Engineer: The target is a Zf-TFIIB domain-containing protein from Spirulinales: MSMKCPTCKRPVLQKVTLEESLLANRCDKCEGNWIDSEQYWSWLDAHSETLPEKEPEVSFEINDSQKAKLCPQCNRILIKYKVGRGTNFHLDHCSSCNGVWFDKNEWETLKARNLHDEIHCIFTQSWQRQVRQEEIEENLDLIYTQKFGSEDYQELQKIKAWLNDRPQKLALLAYLNDENPYKLSPPANL

The starting design is a 65-residue minibinder: QPPNDAQRMILMEFKVLWRQGVEKLREDGIDTPENVRRLLLGYFVQAKALVGHLTLEQFDRIANR

Where does it sit?

Analyst: Its first helix runs from target Trp41 and Asn98 across His120, Cys121 and the stretch from Thr124 to Trp127. Its C-terminus reaches target Leu44 and Asp45. All structures and outcomes here are predictions, untested by experiment.

Engineer: What about R19V with R65Q? Binder Arg19, in the first helix, forms a salt bridge with target Glu118. The terminal Arg65 pairs with target Asp45, touches Leu44 and hydrogen-bonds to its backbone.

Analyst: Computed binding goes down sharply, and no reliable pose emerges. Losing both salt bridges is a plausible cause, but the substitutions cannot be judged separately.

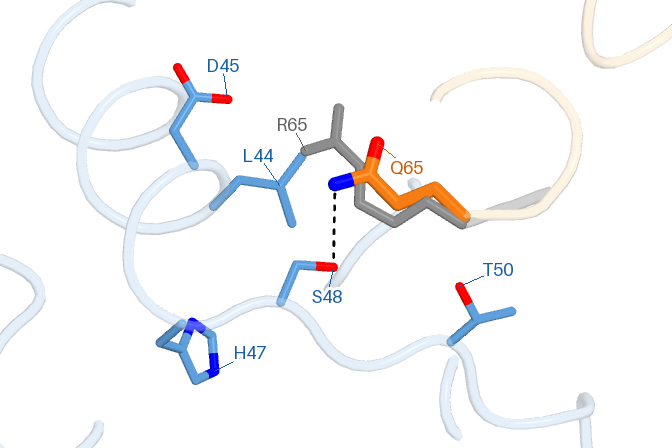
R65Q near target Leu44 and Asp45, with the old side chain gray, the new one orange and target residues blue. Dashes in these pictures mark polar contacts in a single prediction; only those that persist from model to model count as bonds in the text.

Engineer: And E23K with L25R? Both are first-helix positions without lasting target contact.

Analyst: The pair is computed to be favorable and becomes the reference, the design that subsequent substitutions build on. Lys23 grazes target Gln130, while Arg25 stays free of the target. Binder Met12 gains contact with target Trp41, and binder Asp5 loses hydrogen bonds to Trp41 and Asn98. These shifts do not clearly explain the gain.

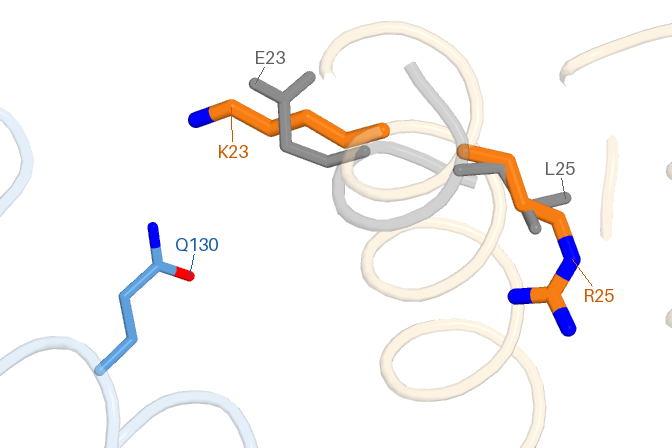
E23K and L25R, with target Gln130.

Engineer: How does D5M with R65Y fare? Asp5, early in the first helix, hydrogen-bonds to target Ser37 and touches Asn98, while binder Arg65 holds Leu44 and Asp45.

Analyst: It is expected to hurt badly. The binder has no dependable placement, perhaps because polar contacts disappear at both positions.

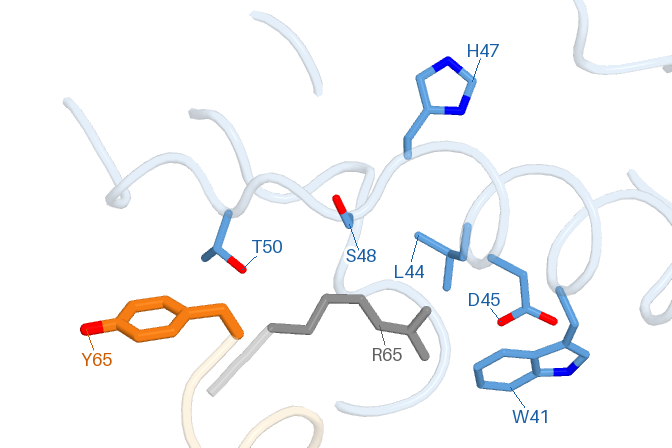
R65Y overlaid on the reference pose, near target Trp41, Leu44 and Asp45.

Engineer: What if R65I alone replaces that arginine against target Leu44 and Asp45?

Analyst: Computed binding goes down. Ile65 finds no stable contact, and the binder also loses Met12's packing on target Trp41 and Asn64's backbone hydrogen bond to target Thr50. A short hydrophobic side chain apparently cannot replace arginine's reach and charge.

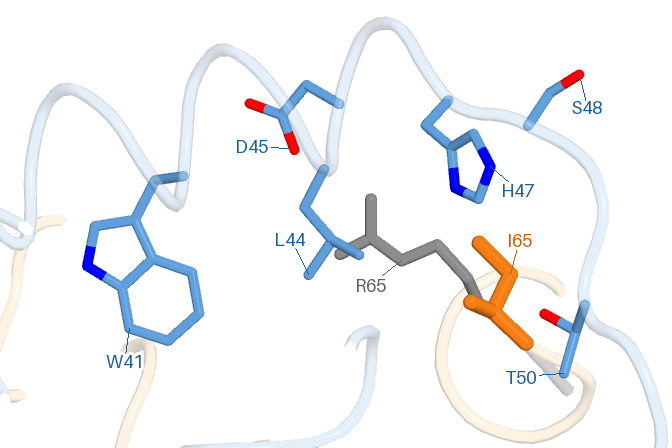
R65I beside target Leu44, Asp45 and Thr50.

Engineer: Binder Met12, midway along the first helix, rests against target Trp41, His120 and Cys121. What does M12R do?

Analyst: It is computed to be strongly unfavorable, leaving no trustworthy pose. This patch probably suits a flexible nonpolar chain and makes burying a charge costly.

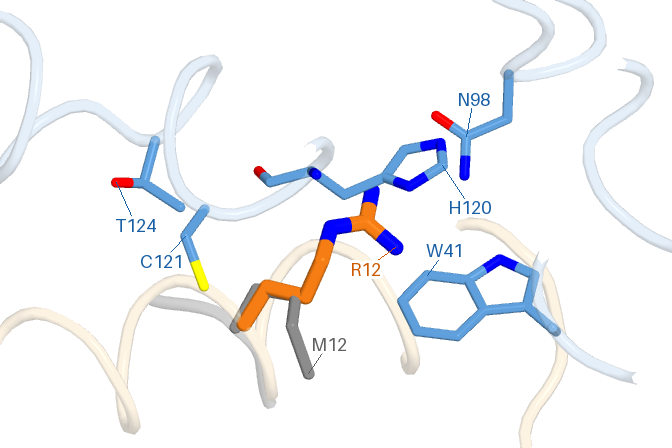
M12R overlaid on the reference pose, among target Trp41, His120 and Cys121.

Engineer: Take R8L with E13Q, on the same helix. Arg8 pairs with target Glu38 and lies against Trp41. Binder Glu13 touches target Thr124 and Gln125, hydrogen-bonding to the Gln125 and Ser126 backbone and the Ser126 side chain.

Analyst: Computed binding falls steeply, and the placement becomes uncertain. Leucine cannot form a salt bridge, and neutral glutamine may accept backbone hydrogen bonds less well than glutamate. Either could contribute.

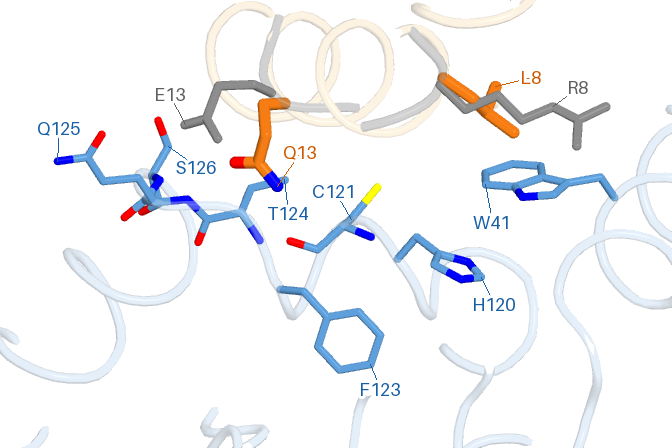
R8L and E13Q overlaid on the reference pose, with target Trp41, Gln125 and Ser126.

Engineer: And R8Q by itself, where arginine meets target Glu38 and Trp41?

Analyst: That is expected to hurt. Gln8 still leans on Trp41, and binder Met9 picks up target Phe123, but the salt bridge is gone, suggesting that the charge matters.

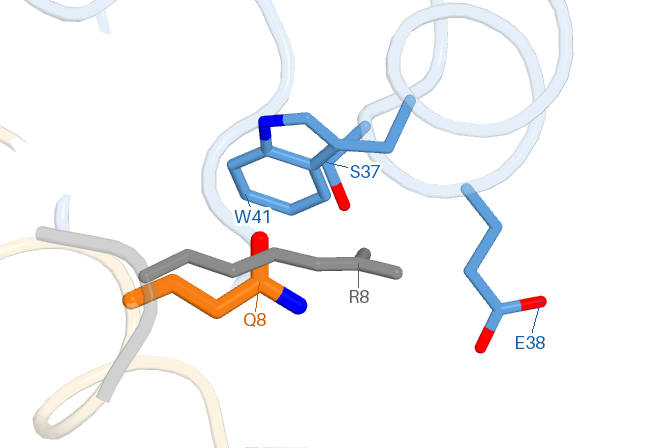
R8Q with target Ser37, Glu38 and Trp41.

Engineer: Farther along, binder Gln20 hydrogen-bonds to target Gln130 and the Ser126 backbone. What happens with Q20R?

Analyst: The design is computed to be unfavorable. Arg20 lands near target Arg129, so repulsion likely replaces those hydrogen bonds. Binder Met9 also loses touch with target Asn98.

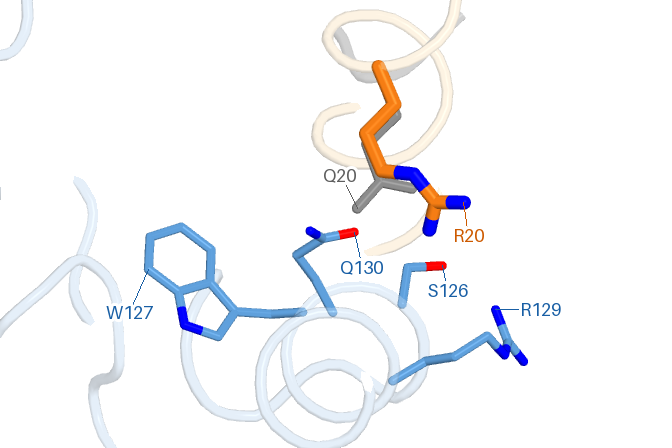
Q20R near target Ser126, Arg129 and Gln130.

Engineer: What about V16T? This first-helix valine nestles among target Cys121, Thr124, Ser126 and Trp127.

Analyst: Computed binding drops. Thr16 keeps only Ser126 and Trp127, and binder Asp5 loses its hydrogen bond to target Ser37. Threonine is about valine's size, so its hydroxyl is probably the poor fit.

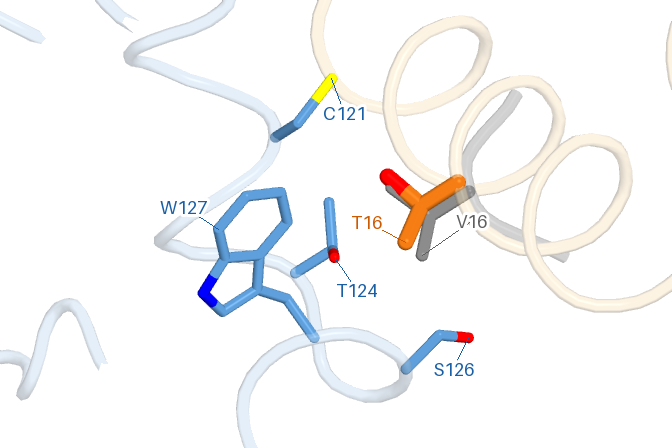
V16T among target Cys121, Thr124, Ser126 and Trp127.

Engineer: And V16Q, putting a longer side chain among those same residues?

Analyst: It is expected to hurt greatly. Gln16 reaches target Cys121, Thr124 and Trp127, but both it and binder Leu17 lose Ser126. Binder Asp5 regains hydrogen bonds to target Trp41 and Asn98. Together, the two designs suggest that position 16 needs something compact and nonpolar.

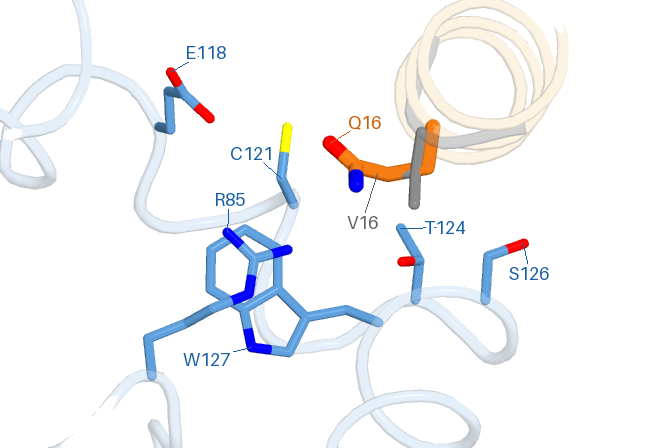
V16Q with target Cys121, Thr124, Ser126 and Trp127.

Engineer: How about E13Y with L17F? Glu13 hydrogen-bonds to target Gln125 and Ser126, and binder Leu17, a turn away, touches Ser126.

Analyst: The combination is computed to be highly unfavorable, with no convincing pose. Both designs that remove Glu13's carboxylate fare poorly, though neither isolates it, and here the rings may also crowd the site.

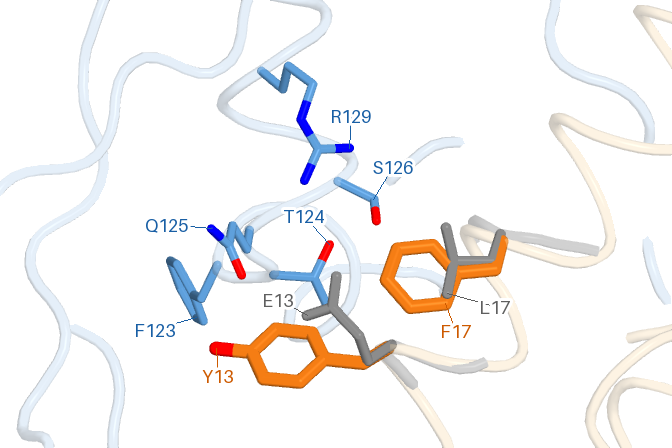
E13Y and L17F overlaid on the reference pose, near target Thr124, Gln125 and Ser126.

Engineer: What does R8V do in place of the arginine contacting target Glu38 and Trp41?

Analyst: It sends computed binding down. Val8 keeps Trp41 but has no salt bridge. Other contacts shuffle: binder Met9 gains target Phe123, for instance, while binder Met12 loses Cys121. As with glutamine, packing without the charge seems insufficient.

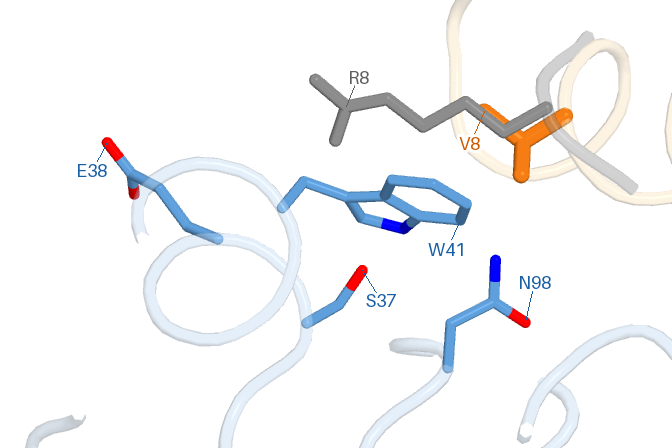
R8V beside target Glu38 and Trp41.

Engineer: And V51I, at a binder loop position with no persistent target contact?

Analyst: It is expected to help, and joins Lys23 and Arg25 in the reference. Ile51 makes no lasting contact either, so the interface offers no explanation. Better packing within the binder is one possibility.

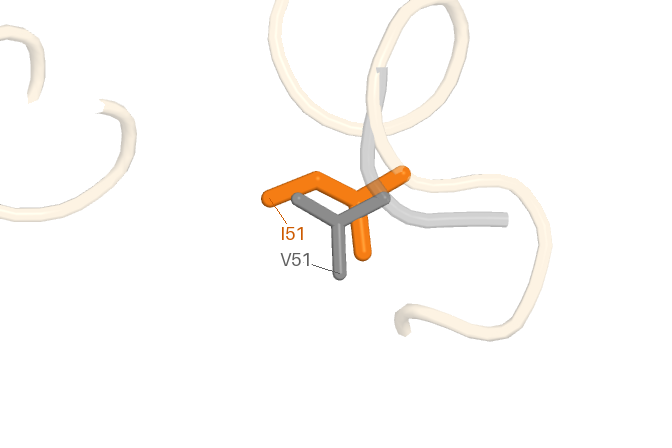
V51I, with no target residue close enough to show.

Engineer: What about D5Y? Asp5 hydrogen-bonds to target Ser37, touches Asn98 and sits near the similarly charged Glu38.

Analyst: Computed binding goes up, and this becomes the reference. Tyr5 lies against target Trp41, Asn98 and His120, and hydrogen-bonds to His93 and His120. Binder Arg8 switches from target Glu38 to Asp45, binder Met9 trades Asn98 for Phe123, and binder Met12 loses His120. The ring probably fills an aromatic patch while its hydroxyl reaches the histidines, and removing the negative charge may ease repulsion.

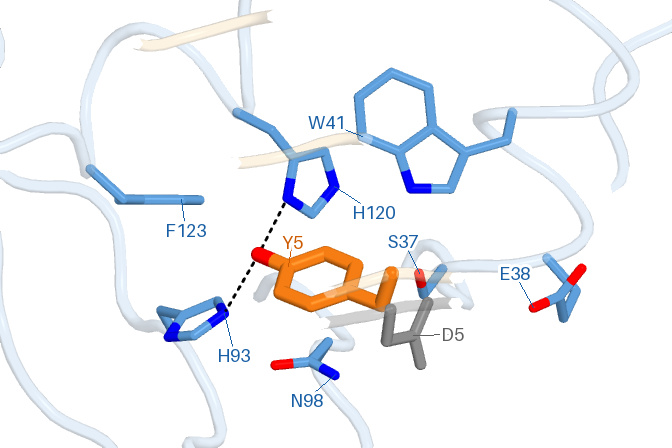
D5Y among target Glu38, Trp41, His93, Asn98 and His120.

Engineer: And N64L with R65H? Asn64, ending the third helix, bonds through its backbone to target Thr50, while binder Arg65 still meets Leu44 and Asp45.

Analyst: The pair is expected to hurt severely. Leu64 has no stable partner, and His65 only brushes Thr50. Binder Lys15 loses target Cys121, although binder Met9 gains Thr124. The tail seems to lose its anchor, as with R65I, but either substitution could contribute.

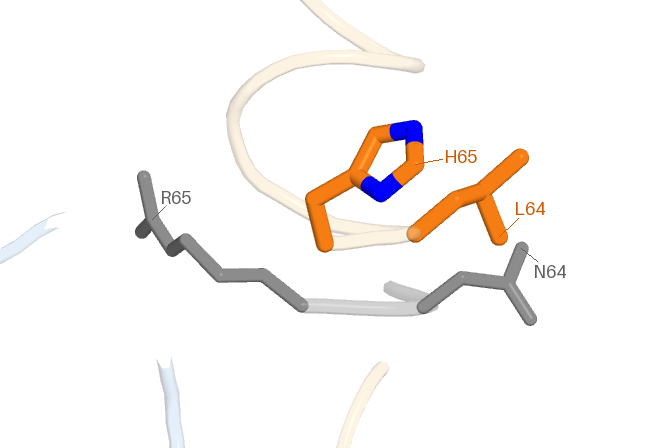
N64L and R65H, with the reference binder overlaid on the new pose.

Engineer: What does P3F do? Pro3 sits in the binder's opening loop without steadily touching the target.

Analyst: It is computed to be unfavorable. Phe3 does not engage the target either, so contacts leave this unexplained. Proline may help organize the start of the helix.

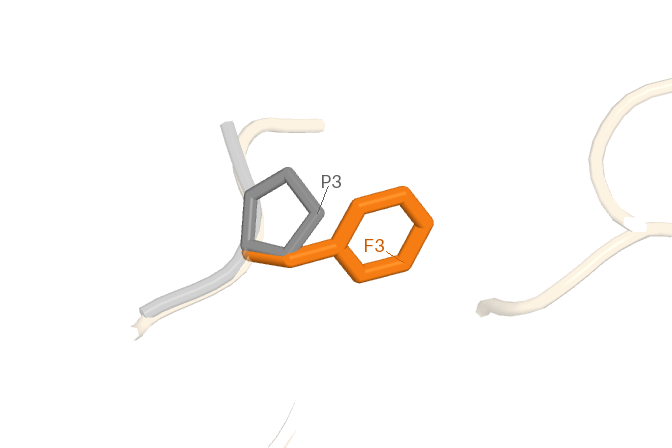
P3F, with no target residue near enough to draw.

Engineer: Which design is best overall?

Analyst: The one carrying E23K, L25R, V51I and D5Y. Its computed binding is far better than the starting design's, and its interface is predicted with confidence. Its sequence is: QPPNYAQRMILMEFKVLWRQGVKKRREDGIDTPENVRRLLLGYFVQAKALIGHLTLEQFDRIANR

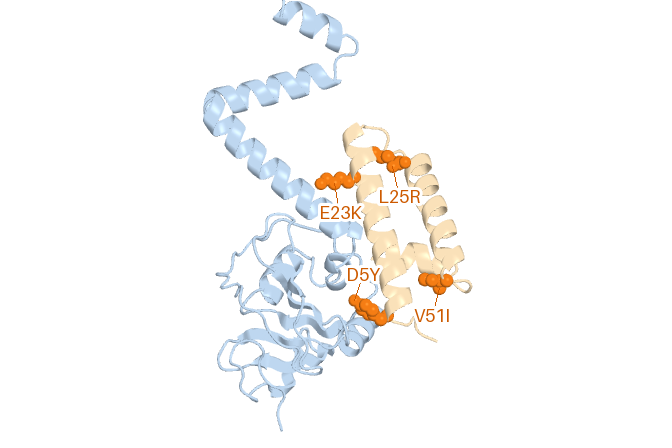
The final complex, with the target pale blue, the binder pale orange and the changed side chains as orange spheres.

Engineer: So what does this target want from a binder?

Analyst: The predictions favor a helix with a nonpolar center: Met9 and Met12 against target Trp41, His120, Cys121 and Phe123, and a compact Val16 against target Cys121 and Trp127. At binder position 5, they favor tyrosine, which both packs and hydrogen-bonds.

Around that center, they favor matched polar groups. Binder Arg8 and Arg65 pair with target Asp45, and binder Gln20 bonds to the target's Ser126 backbone. Binder Glu13 against target Gln125 and Ser126, and binder Arg19 against target Glu118, also look worth keeping, though that evidence comes from paired substitutions.

They disfavor arginine at binder positions 12 and 20, polar side chains at 16, and giving up arginine at 8 or 65. Positions without target contacts, such as 3 and 51, also deserve attention, because they can move computed binding either way.